Q: How does a small protein grip a site where exposed strands carry hydrophobic side chains among serines and glycines, bordered by loops with charged groups? The target is a phage adaptor protein from the Rhizobium/Agrobacterium group, possibly just one domain of it.

Target sequence: MIATCAELIASVKDYSLRTDAPVEMLIQLAESEIAPMIKHYKALKTVDIPINANLTAPLPNDLHELRYVKVDNRNTKQVGVFGGVAPSSEVAFVVLDGLMHFSGYGELETAKVVYWSKIPALNASNPTNWLLTDYPSVYLYATLVQLYRWARDIDGEASASASLGQAMSALVIDDKRYNQSGTGYTFGGVDGW

Starting minibinder: SKDRLYFKGKYYTIEELIELYKKYRKEYGENSVDSEVARILAIYWYDNLYGEEYEEEIEKLLQ

Backbone model:
């Protein structure tokens, strides 16, 4: 039912019974509010980035959060990240000024960067993304929170916020189930933990 | 083999990396990217070799 940005706009108007709201702007506000909270397996990307002569590599432009970095198939440690579980003493890096700065034992040629990407913004030029496709209620209720906030409807906002919380919980549960699925356990628990 | 670290296209001992930080600090300033990176990595690799209980020693060496 809600498969595109246009259908989301229509559903927000129908659900709220309003035709006067700036729904496109409210979708942008909804995205900015929920984006920091989303680390999901459908956002995972892997890229190989050459390490230059100064031992730096740029962070991906769509980076939300690093999961891990390998250099020439060796685990690395990101310096300054407390609780990081990368079990390597051979290669380390620090993130500064949009770059990864590497040091370590031996030559360092290629960084394999695994990260959670930013979700591409919905608009007329980009009418769908995986979040809308698989979790349309997250988009619906996040936008309705913004709509009711814009309209100063305290009761509507509270109700939409509660529904958003339930939709977000379902998203988190699906991610946890995927990470505990046969793909994680089949590979000896390398993935997902 | 593990007494030297590859950084900026060259191999450094921990002592040489500390001296590199001091060089960058003098040439580019304490808040420059190069000095800050060298400082952070010198602390990390020193702690990696000797343990975190020696934090005061590395801070003295970075003076």
């Amino acid at each position: 039912m809600i498969a595109t940005c246009a259908e989301l706009i229509a559903s927000v108007k129908d659900y709220s019974l309003r035709t006067d709201a700036p729904v496109e702007m409210l979708i942008q506000l909804a995205e900015s509010e929920i984006a920091p909270m989303i680390k999901h397996y459908k956002a995972l990307k892997t890229v190989d980035i050459p390490i230059n002569a100064n031992l730096t590599a740029p962070l991906p432009n769509d980076l939300h959060e690093l999961r891990y970095v390998k250099v020439d198939n060796r685990n690395t440690k990101q310096v300054g990240v407390f609780g990081g579980v990368a079990p390597s003493s051979e290669v380390a890096f620090v993130v500064l000024d949009g770059l990864m700065h590497f040091s370590g034992y031996g030559e360092l040629e290629t960084a394999k960067v695994v990260y959670w990407s930013k979700i591409p913004a919905l608009n007329a030029s980009n009418p769908t993304n995986w979040l809308l496709t698989d979790y349309p209620s997250v988009y619906l209720y996040a936008t309705l929170v913004q709509l009711y906030r814009w309209a100063r409807d305290i009761d509507g906002e509270a109700s939409a916020s509660a529904s958003l919380g339930q939709a977000m919980s379902a998203l988190v549960i699906d991610d946890k189930r995927y990470n505990q699925s046969g793909t994680g356990y089949t590979f000896g628990g390398v993935d997902g933990w | 083999s593990k007494d030297r670290l590859y950084f900026k296209g060259k191999y450094y001992t921990i002592e040489e990396l500390i001296e590199l930080y001091k060089k960058y600090r003098k040439e580019y300033g304490e808040n420059s990217v190069d000095s800050e990176v060298a400082r952070i990595l010198a602390i990390y690799w020193y702690d990696n070799l000797y343990g975190e209980e020696y934090e005061e020693e590395i801070e003295k060496l970075l003076q």

A: It has to cover the nonpolar surface while leaving polar groups with partners. The starting binder approaches with its first strand, whose Y6 makes a backbone hydrogen bond to target G104, and with its second helix. All structures and binding effects discussed here come from prediction, not measurement.

Q: Each variant is compared with the parent, the best design so far. What happens with R4H+V37S? Binder R4, on the strand, grazes target Y105, while V37, on the second helix, rests against target L96 and H101.

A: It ranks worse, and no reliable binding arrangement emerges. Serine may cover that patch less well than valine, but either substitution could be responsible.

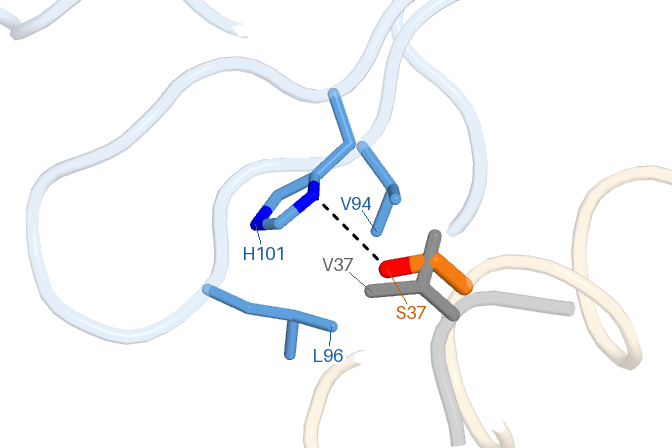
V37S beside target V94, L96 and H101, with the old side chain in gray, the new one in orange and target residues in blue. Each close-up shows one of several predicted models, with close polar atoms joined by dashes; a bond that most other predictions lack is treated as absent in the text.

Q: What about R4L alone, changing only the arginine that brushes target Y105?

A: This is predicted to diminish binding, with the binder's placement uncertain. So faint a contact does not explain the loss. It does suggest that position 4 may have contributed to the previous result.

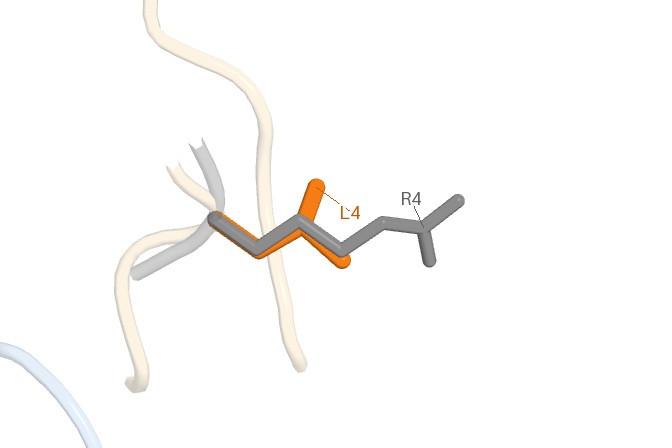
R4L, with no target residue near enough to be drawn.

Q: How does K2R+L5V fare? Binder K2, in the opening loop, lies against target Y105 and hydrogen bonds to it through the backbone. L5, on the strand, touches target G104 and Y105.

A: It ranks better and becomes the parent. R2 stays against Y105 and forms a salt bridge with target E90, while V5 meets target S103 and G104. Binder Y6 gains a hydrogen bond to target E107 and contact with L108, and binder N48 now hydrogen bonds to Y105, though binder W45 leaves target S89. Arginine's reach and valine's preference for strands could both help; their effects are not separated.

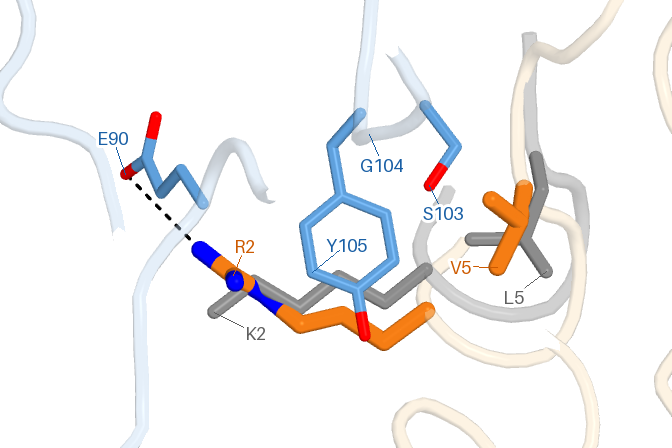
K2R+L5V with target E90, S103, G104 and Y105.

Q: And Y44L+D47E, on the second helix? Y44 lies across target K77, V79 and A92 and hydrogen bonds to the S89 backbone. D47 only skims target V85.

A: The variant is predicted to bind far worse and has no dependable pose. Leucine lacks tyrosine's broad ring and hydroxyl, a plausible cause, although D47E may share the blame.

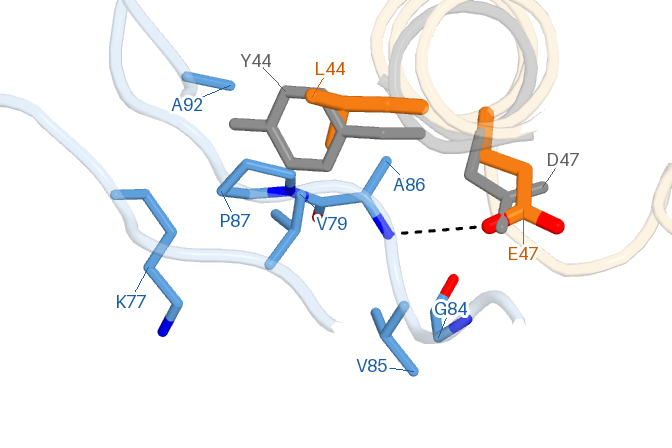
Y44L+D47E near target K77, V79, V85, P87 and A92.

Q: What does V33T+W45Q do? On the same helix, V33 touches target L96 and D97. W45 contacts target E90, V91, A92, S103, G104 and Y105, and hydrogen bonds to S103.

A: It is computed to be highly unfavorable, leaving the docking unresolved. Glutamine can donate a hydrogen bond but probably cannot replace the indole's wide, flat surface. This pair alone cannot establish which substitution matters.

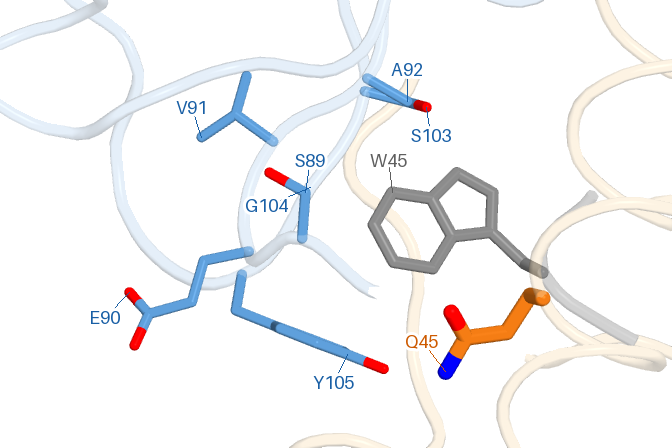
W45Q, laid onto the earlier design's pose, with target S89, E90, V91, A92, S103, G104 and Y105.

Q: How about K8R+Y44N? Binder K8, in a loop, makes glancing contact with target A53, N54 and L55. Y44 is the tyrosine over target K77, V79 and A92.

A: It ranks worse, without a trustworthy placement. Both a nonpolar and a polar replacement for Y44 have now accompanied a loss, which hints that its size and shape matter, though neither came alone.

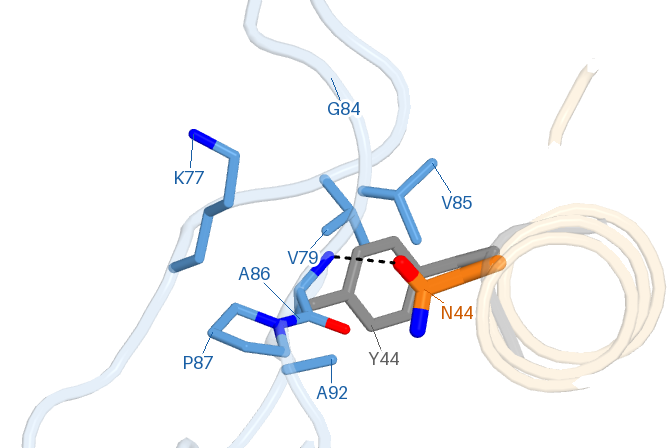
Y44N near target K77, V79, V85, P87 and A92.

Q: What comes of V5I+W45R? Binder V5 sits against target S103 and G104, and W45 covers those same residues along with their neighbors.

A: Predicted binding drops sharply, and the model cannot settle on a complex. Arginine may fit the tryptophan's space poorly and bring a charge that is costly to bury. Isoleucine could also crowd the strand.

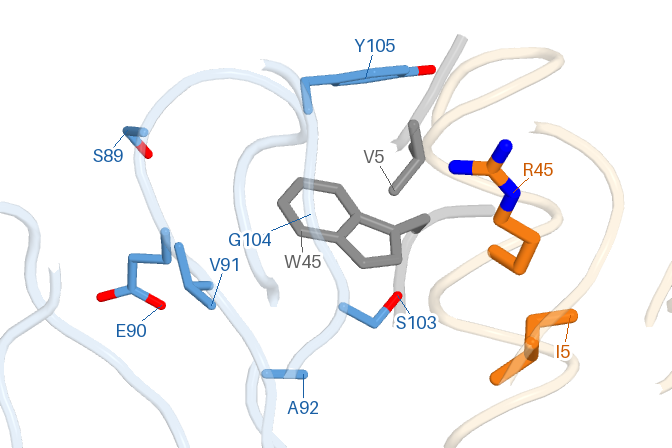
V5I+W45R with target S89, E90, V91, A92, S103, G104 and Y105.

Q: What about K8F+E52L, both in binder loops? K8 lightly meets target A53, N54 and L55, and E52 rests on target V85.

A: This ranks far worse, with no convincing bound structure. The old contacts offer little explanation. Swapping charged loop residues for hydrophobic ones might disturb the binder itself.

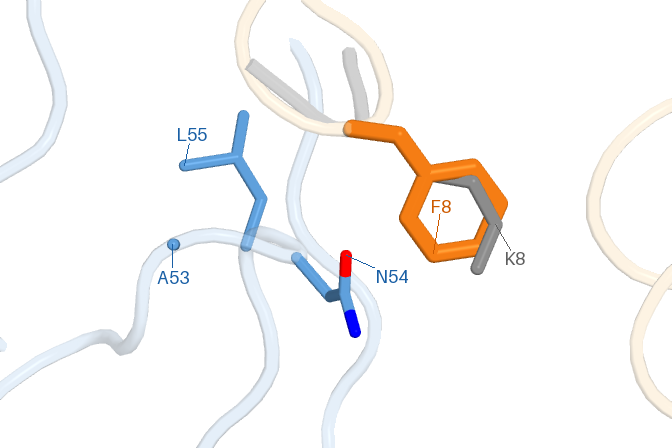
K8F, laid onto the earlier design's pose, beside target A53, N54 and L55.

Q: And N48M? This asparagine on the second helix hydrogen bonds to target Y105.

A: The modelled interface improves greatly, and M48 is carried forward. It settles against target P87, giving up the bond to Y105. Binder Y44 also reaches P87 and gains a hydrogen bond to the target's S88 backbone. Binder V5 picks up Y105, while Y6 loses its bond to target E107. A flexible nonpolar side chain seems to suit the proline ring, and the resulting packing apparently outweighs the lost bonds.

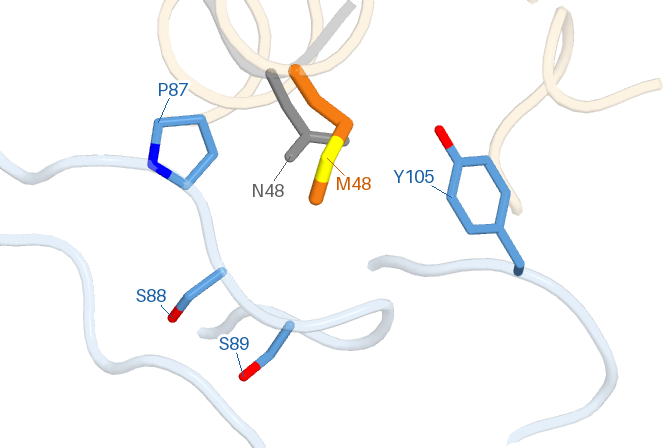
N48M with target P87, S88, S89 and Y105.

Q: What does W45Q do by itself in this parent? The tryptophan still spans target E90 to A92 and S103 to Y105, with its hydrogen bond to S103.

A: It is predicted to bind far worse, and the pose becomes uncertain. This substitution is enough alone to cause a large loss. Together with the arginine variant, it suggests that hydrogen bonding ability cannot stand in for the indole's packing.

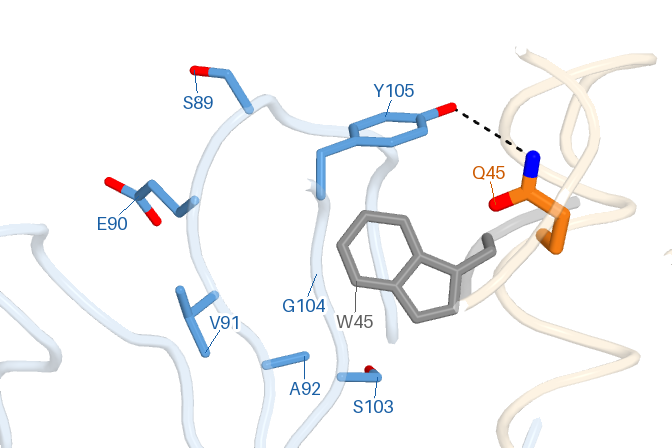
W45Q with target S89, E90, V91, A92, S103, G104 and Y105.

Q: How does L41F turn out? Binder L41, on the second helix, touches target V94.

A: It is predicted to boost binding and joins the parent. F41 spreads over target A92, F93, V94, H101, F102 and S103. Binder Y6 adds a backbone hydrogen bond to S103, while binder V37 loses target L96 and W45 loses target V91. The ring probably fills space over the strands that leucine leaves open.

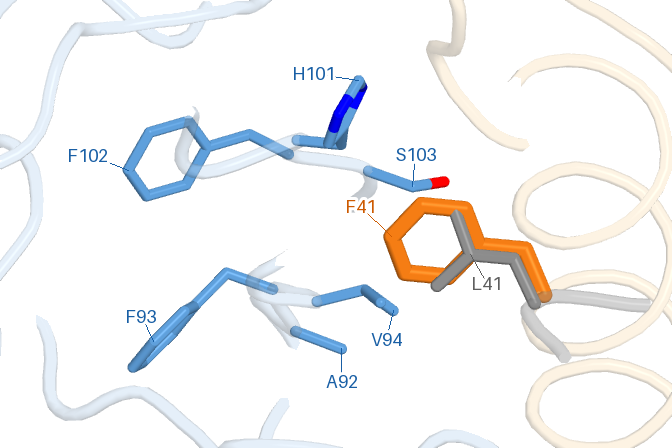
L41F with target A92, F93, V94, H101, F102 and S103.

Q: What about V33E+F41L? Binder V33 lies against target L96 and D97, and F41 covers the strand surface just described.

A: The result is computed to be strongly unfavorable, with no secure docking. Restoring leucine presumably surrenders the ring's coverage. Yet an earlier parent carried L41 and still docked, so the glutamate probably adds harm, perhaps through repulsion from target D97.

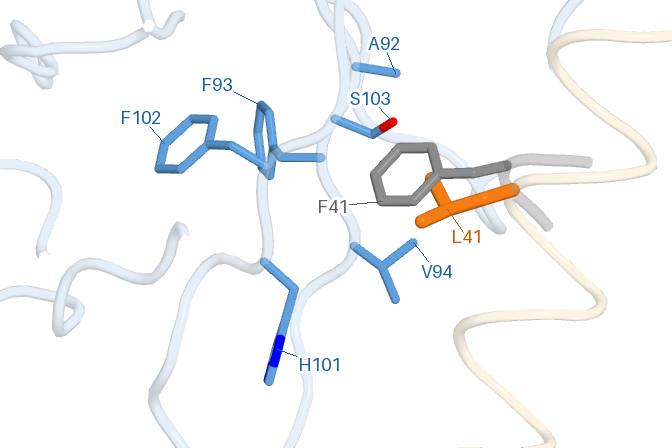
F41L with target A92, F93, V94, H101, F102 and S103.

Q: And E53D, at a binder loop position with no consistent target contact?

A: It ranks about the same, so the parent stays. Aspartate keeps the charge and likewise finds no lasting partner, which would account for the indifference.

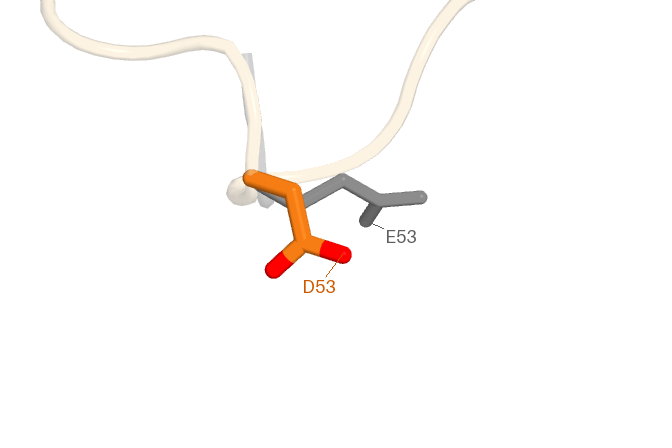
E53D, with no target residue within drawing range.

Q: What happens with V33T+D47M? V33 touches target L96 and D97, and in this parent D47 rests against target P87.

A: Predicted binding is essentially unchanged, and neither substitution is kept. T33 retains both contacts and hydrogen bonds to D97, while M47 stays on P87. Binder M48 gains contact with target S89, but binder E52 loses a hydrogen bond to the target's A86 backbone. These changes may offset each other, or each may matter little.

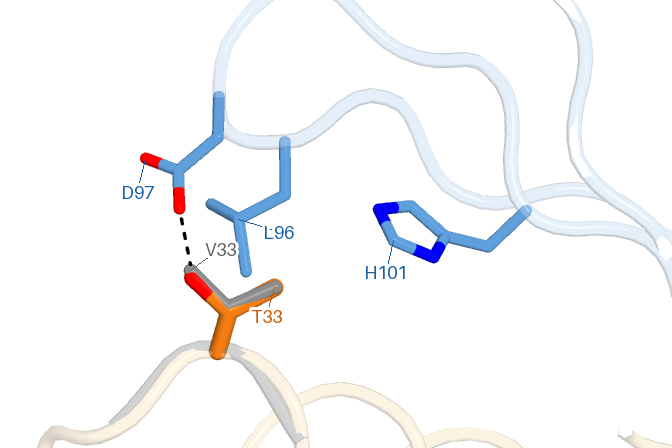
V33T with target L96, D97 and H101.

Q: How about V5Y? This strand valine now sits against target Y105.

A: The modelled interface deteriorates severely. Binder Y5 only grazes target S103 and G104. Binder R2 loses its backbone hydrogen bond to Y105, and W45 loses contact with Y105 too, although binder V37 gains target V94. The ring seems too bulky here and may displace its neighbors.

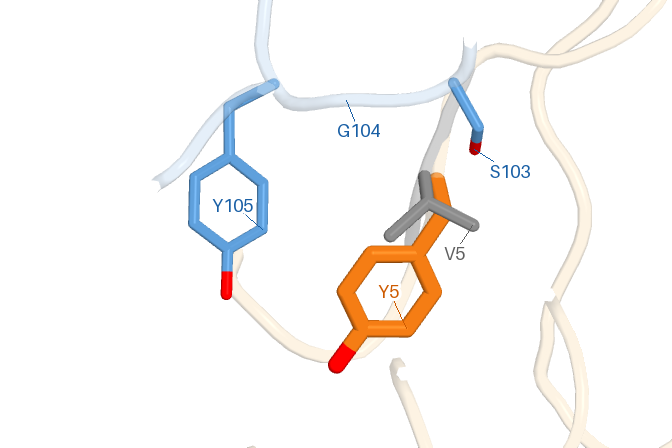
V5Y with target S103, G104 and Y105.

Q: And K23Q+V33T? K23, on the first helix, has no persistent target partner, while V33 meets target L96 and D97.

A: The ranking hardly moves, and the parent is retained. Q23 also makes no lasting contact. T33 touches L96 and again hydrogen bonds to D97, with no evident benefit, perhaps because water serves that aspartate equally well.

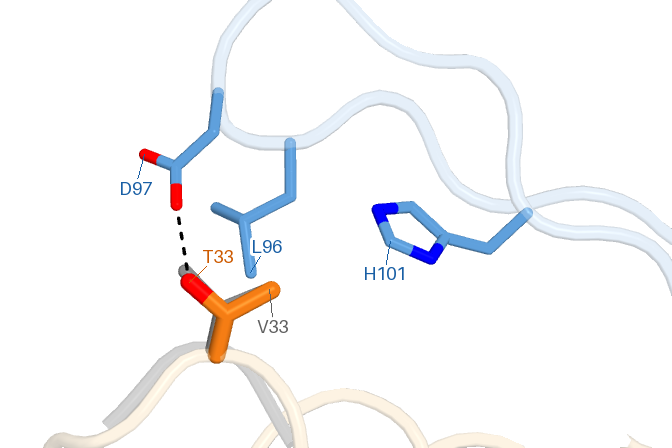
V33T with target L96, D97 and H101.

Q: Which design ranks best overall?

A: The one carrying K2R+L5V+L41F+N48M. It is predicted to bind far better than the starting design, and its interface is modelled with confidence.

Final sequence: SRDRVYFKGKYYTIEELIELYKKYRKEYGENSVDSEVARIFAIYWYDMLYGEEYEEEIEKLLQ

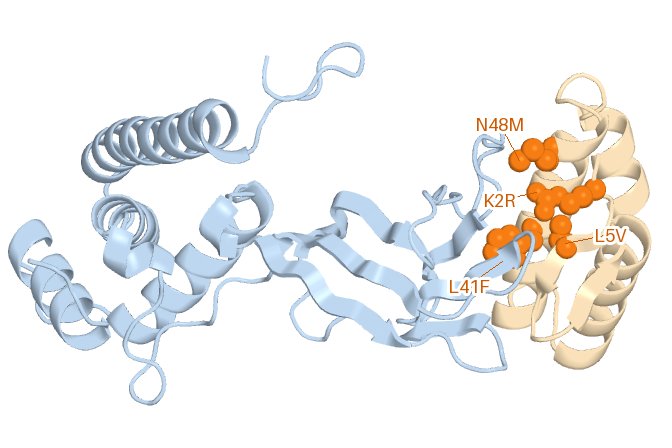
The whole final complex, with the target in pale blue, the binder in pale orange and side chains that differ from the start as orange spheres.

Q: What does this target want from a binder?

A: The predictions favor broad aromatic side chains along the binder's second helix: F41 over the target strands around V94 and H101, W45 against target S103 to Y105, and, on less direct evidence, Y44 between target V79 and P87. Beside them, they favor flexible, nonpolar methionine at binder position 48, against target P87.

On the strand side, the favored design pairs Y6 with the backbone of target G104, keeps a compact valine at position 5, and has R2 reaching target E90, though V5 and R2 were gained only together. Binder position 33 appears to accept valine or threonine, and the changes tried at 23, 47 and 53 can be tolerated without gain.

The predictions argue against polar replacements for W45, a large ring at position 5 and leucine in place of R4. More tentatively, they discourage shrinking Y44, placing an acid at position 33 beside target D97, and making loop positions 8 and 52 hydrophobic together.